Mutations in a minibinder against ribosomal protein bS6

The target is bS6, a protein of the small subunit of the bacterial ribosome. Its binding site is a face of β-sheet with adjoining loops, where hydrophobic side chains lie among charged ones.

Target sequence: MQRMRFYEVTFIVDDQIGEESIKAEVKKIEDFIGNNGGKVEKTGSLGTRRFAYPIKKREHGYYSFIQFWADPPLLPSLESSLRLDEAILRYLIVAAPKKHSEEQNREESPETSEER

Starting binder, 72 residues: QSEEELREAILELIDFYFYYKDNGGGDFEISKERFRELFEKAVKLYRRYQSKDDSLIRLFYRLKAEFAKIIQ

All structures, and every verdict on whether a mutation strengthens, weakens or preserves binding, are computed rather than measured.

In the starting model, binder helix 1 makes salt bridges from E8 and D15 to target R49 and from D22 to target R90, and sets F18 in a largely hydrophobic patch. Helix 2 contributes a hydrogen bond from R34 to target Y53. Helix 3 lies across the sheet, reaching target E8, L46, F65, L92 and V94. All mutations are in the binder, and each mutant is made from and compared with the current lead, initially this design.

With E12I applied in helix 1, binding is predicted to be reduced. Binder E12 rests against target A52, whereas the mutant cannot be placed reliably on the target. Isoleucine removes an acid near target R49 and is less favorable in a helix, either of which may matter.

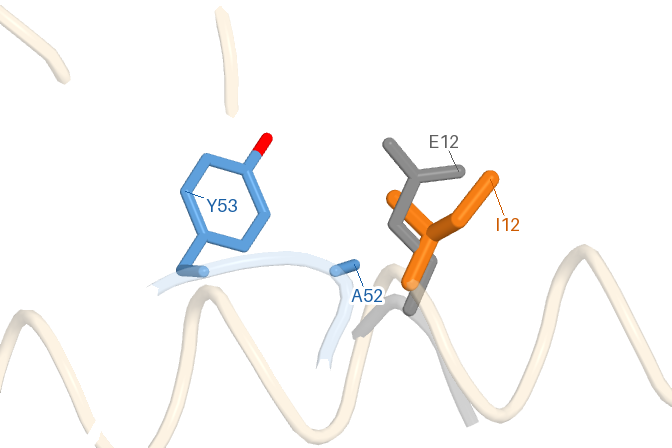
E12I laid onto the earlier pose beside target A52 and Y53, with the old side chain gray, the new one orange and target residues blue. Dashes in these pictures mark polar contacts in a single prediction; the text counts only contacts that most of the models share.

The E8D substitution in helix 1 is roughly neutral for predicted affinity. Aspartate keeps the salt bridge that binder E8 makes with target R49, suggesting that charge matters more here than reach. The current lead retains E8.

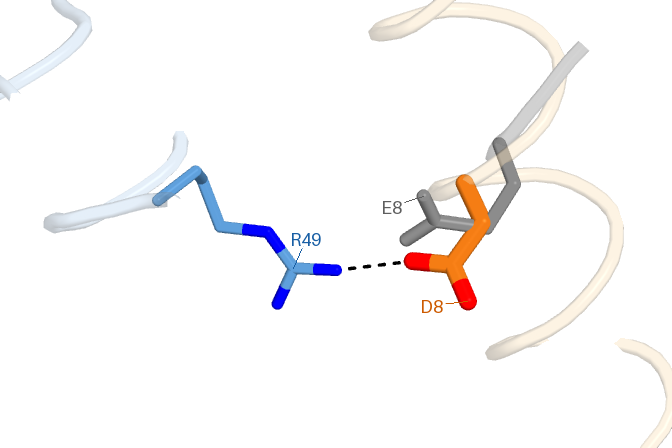
E8D beside target R49.

Predicted affinity after L38Y in helix 2 and A65H in helix 3 is reduced. Binder L38 only grazes target Y53, A65 has no lasting contact, and the mutant has no dependable binding mode. Both replacements are bulkier, but the contacts do not explain the loss.

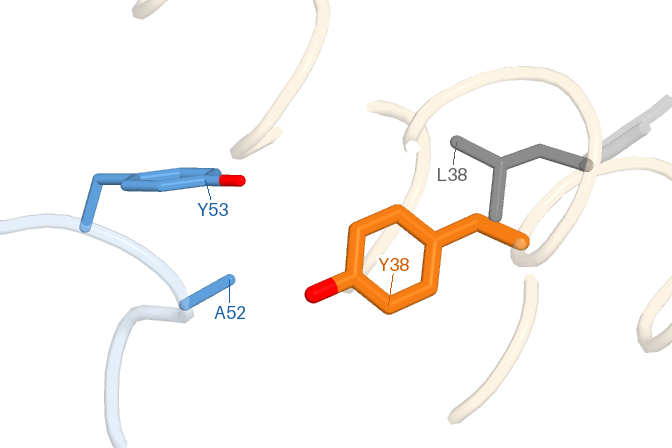
L38Y near target A52 and Y53.

With F18L, R62K and A65L applied, binding is expected to weaken. Binder F18 nestles among target I12, I55, R90, Y91 and L92, while R62, on helix 3, pairs with target E8 and lies against V94 and A96. No convincing complex emerges. Leucine may fill the patch less well than an aromatic ring, although the mutations cannot be separated.

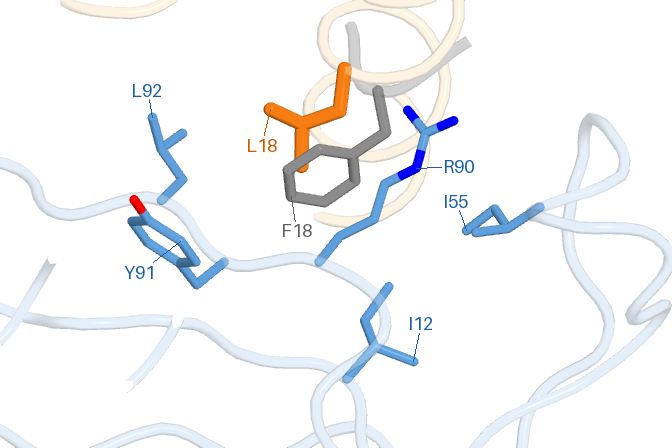
F18L among target I12, I55, R90, Y91 and L92.

The E8V, L56A and A65L substitutions reduce predicted affinity, and the mutant's placement is uncertain. Valine cannot reproduce the salt bridge from binder E8 to target R49, and alanine offers less surface where L56, on helix 3, meets target L46. Either loss could contribute, as could A65L away from the contacts.

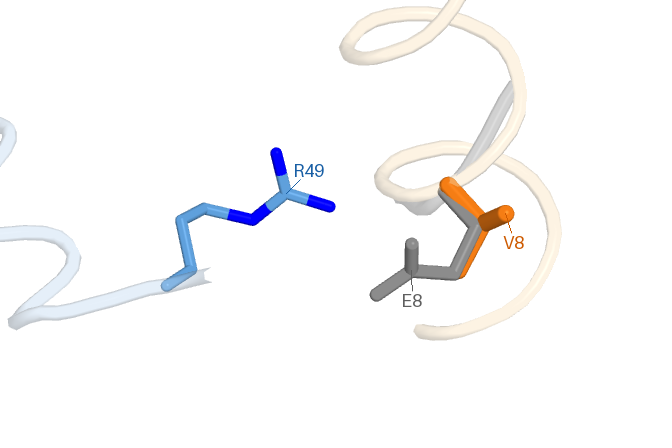
E8V laid onto the earlier pose beside target R49.

Modelled affinity after D22R in helix 1 is lower. Binder D22 forms a salt bridge with target R90, so the mutation brings like charges together. Repulsion is a plausible cause, though there is no trustworthy mutant pose to inspect.

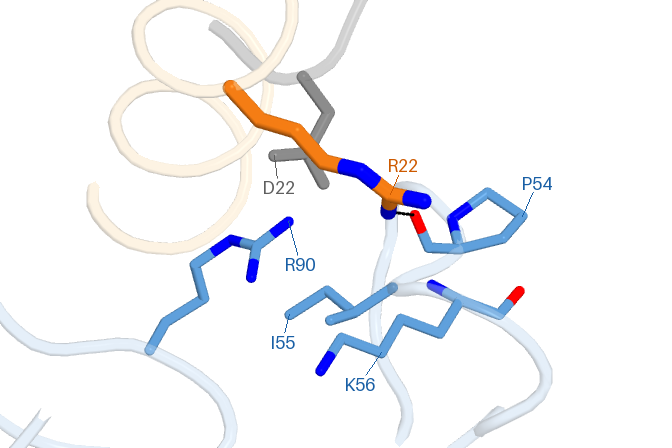
D22R near target P54, I55, K56 and R90.

With E12D and Y46I applied, binding is predicted to be enhanced, and this mutant becomes the current lead. Where binder E12 leaned on target A52, the shorter D12 forms a salt bridge with target R49, adding to the acids around that arginine. Binder position 46, in helix 2, has no persistent target contact before or after. The new bridge is an attractive explanation, but an indirect effect of Y46I remains possible.

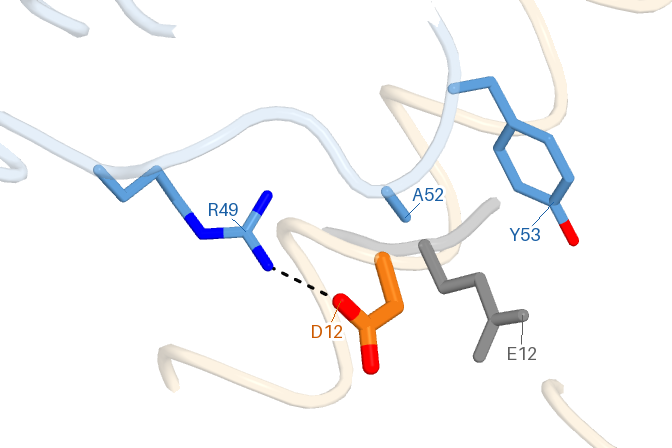
E12D beside target R49, A52 and Y53.

The D12E and E66K substitutions together are about neutral for computed affinity. Binder E12 returns from target R49 to A52, and K66, on helix 3, gives up the contact E66 had with target V94. The binder shifts, gaining contacts with target F51, L92 and the K56 backbone while losing one with A96. The gains may offset the losses, which cautions against treating the D12 bridge as essential. Neither mutation is kept.

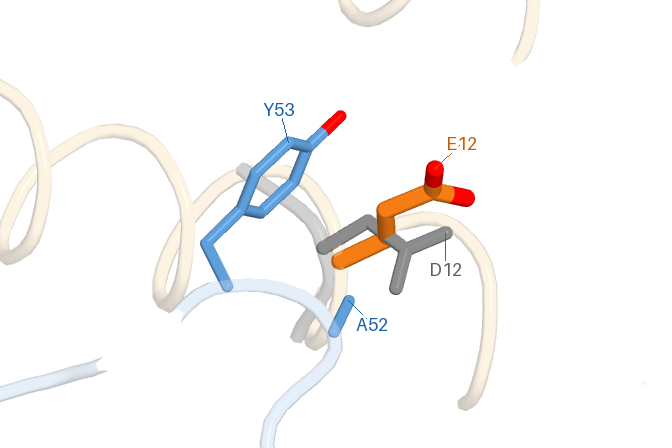
D12E near target A52 and Y53, with the old binder laid onto the new pose.

Predicted affinity after D22Q, R34K and S55A is reduced. At binder position 22, the salt bridge to target R90 becomes a hydrogen bond. K34 touches target Y53 without the hydrogen bond of R34, and A55, on helix 3, loses the serine's contact with target F65. The pose also moves, and several modest losses may be adding up.

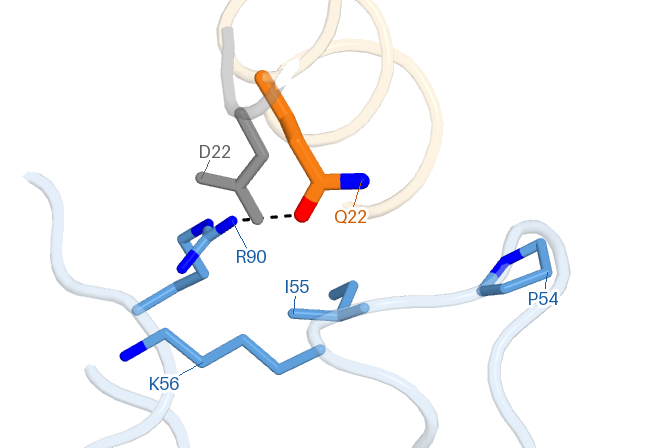
D22Q near target P54, I55, K56 and R90.

With E8I, L59F and E66P applied, binding is expected to fall sharply. In the current lead, binder E8 pairs with target R49, while L59 and E66 on helix 3 meet target T10 and V94, respectively. The mutant finds no reliable pose. Proline probably disturbs the helix, and the lost charge and added bulk may compound that.

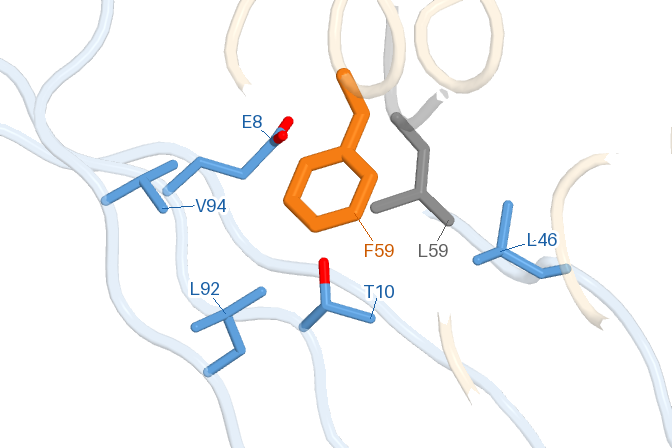
L59F among target E8, T10, L46, L92 and V94.

The S55F, L59D and R62L substitutions greatly reduce predicted affinity. All lie on the contact face of helix 3, where S55 meets target F65, L59 meets target T10, and R62 now lies along target V94, A96 and P97. The mutant complex is too uncertain to interpret. Burying an aspartate near target E8 could be costly, but that mutation is not tested alone.

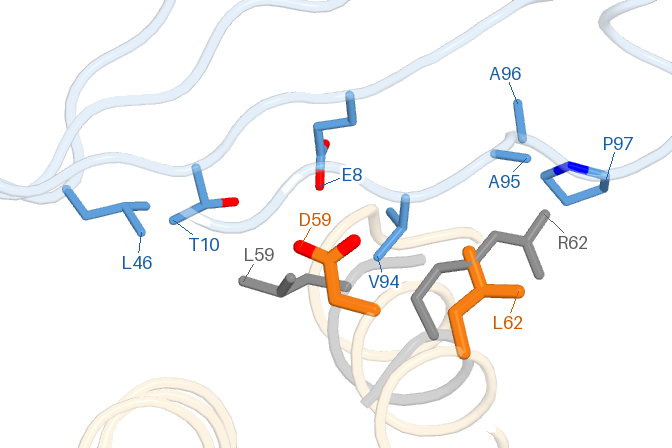
R62L and L59D with target E8, T10, L46 and V94 through P97.

Computed affinity after R62N alone is improved, making this the current lead. Instead of lying along target V94, A96 and P97, the new side chain sits against target E8 and hydrogen bonds to it. Binder S55, R58 and L59 gain contacts with target K42, Q67 and L46, respectively. A compact polar residue seems to let helix 3 settle better on the sheet.

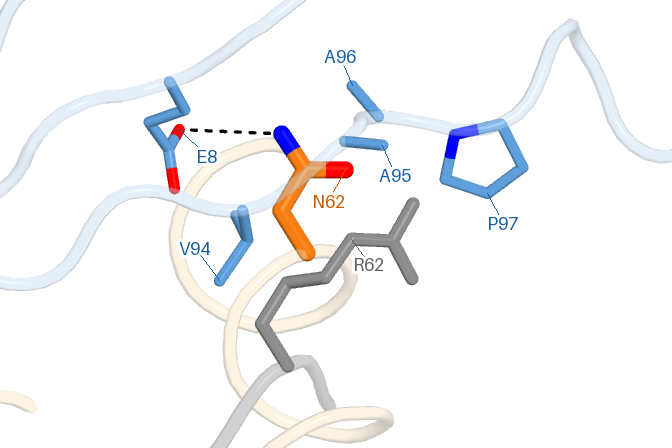
R62N with target E8 and V94 through P97.

With L56Q, L59F and L63Q applied in helix 3, binding is predicted to be reduced. Binder position 56 remains marginal, F59 adds target T10 to the leucine's contacts with target E8, L46 and F65, and Q63 trades packing against target L92 for hydrogen bonds to target E8 and T10. The shifted pose gains helix 1 contacts too, so lost contacts alone are a poor explanation. Burying glutamine in place of leucine may cost more than its hydrogen bonds repay.

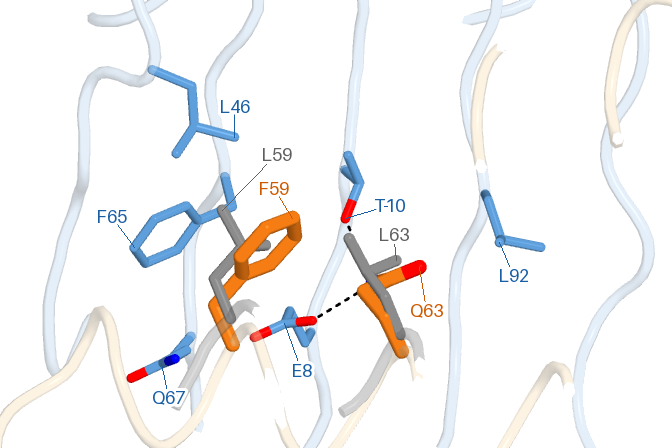
L59F and L63Q with target E8, T10, L46, F65, Q67 and L92.

The L63M and E66F substitutions cause a large drop in modelled affinity. Binder M63 still reaches target L92, but F66 loses the glutamate's contacts with target L92 and V94. As the binder moves, helix 1 gains contacts at target A52 and Y53, while L11 leaves target L46 and I14 and D15 stop packing against target Y63. The damage may therefore extend well beyond the mutated helix.

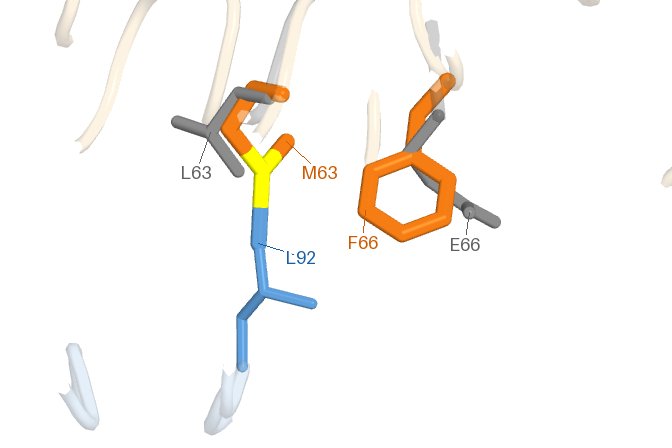
L63M and E66F near target L92, with the old binder laid onto the new pose.

Predicted affinity after I14L, V43S and S55D is improved, and all are carried into the current lead. Binder D55 keeps the serine's contacts with target K42 and F65, adding a salt bridge to that lysine and a hydrogen bond to target Q67. L14, on helix 1, meets target Y63 as isoleucine did, and position 43 in helix 2 stays off the interface. The pose adjusts, gaining hydrogen bonds to target R49 and A52 while shedding contacts from binder R7 and R58 to target L46, F6 and E41. D55 offers the clearest chemical rationale, though its share is unproven.

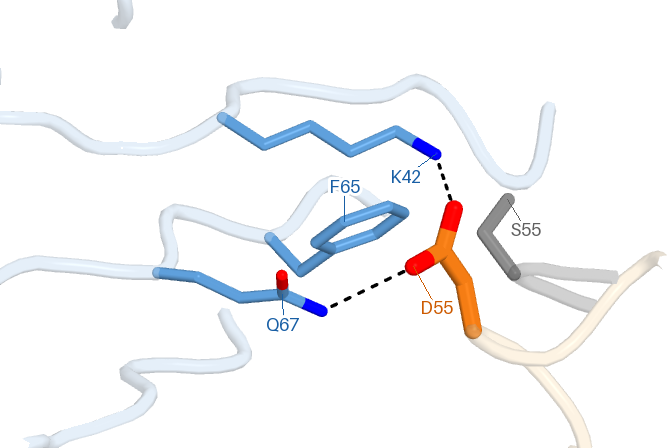
S55D beside target K42, F65 and Q67.

With I30F applied in helix 2, binding is expected to be roughly maintained. Neither side chain steadily engages the target, and the loss of contact between binder D15 and target Y53 has little apparent effect. The current lead keeps I30.

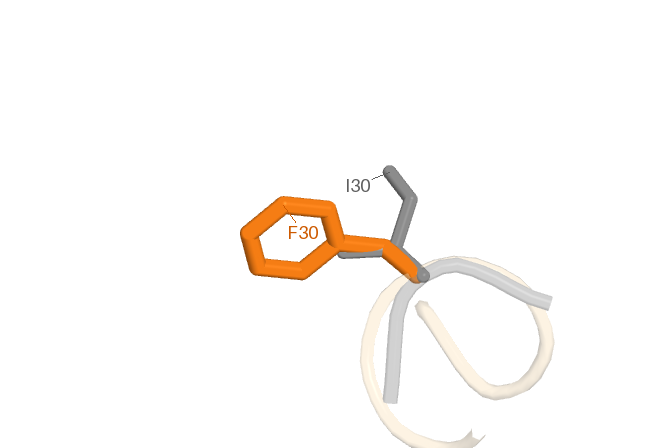
I30F, with the old binder laid onto the new pose and no target residue close enough to draw.

The best design combines E12D, I14L, V43S, Y46I, S55D and R62N. It is predicted to bind far better than the start, and its interface is modelled with confidence.

Final sequence: QSEEELREAILDLLDFYFYYKDNGGGDFEISKERFRELFEKASKLIRRYQSKDDDLIRLFYNLKAEFAKIIQ

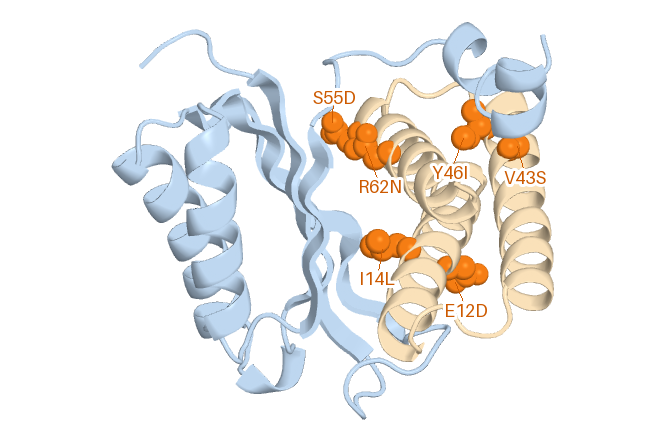
The final complex, with the target pale blue, the binder pale orange and side chains that differ from the start as orange spheres.

The predictions favor a binder that meets this target's basic residues with acids: positions 8, 12 and 15 around target R49, aspartate 22 at target R90, and aspartate 55 at target K42. Either acid serves at binder position 8. Between these sites, the favored design keeps hydrophobic packing, with binder L11 and L14 on target Y63, F16 and Y19 on target Y53, and Y17 and F18 around target L92. Of these, only positions 14 and 18 are varied, and never alone.

On helix 3, the models prefer a small polar asparagine at position 62, facing target E8, with leucines retained at binder positions 56, 59 and 63 and glutamate at 66. They argue directly against isoleucine at binder position 12 and arginine at 22. On the weaker evidence of combined mutations, they also discourage shrinking F18, making the helix 3 leucines polar, or putting proline or new aromatic bulk on that helix's contact face.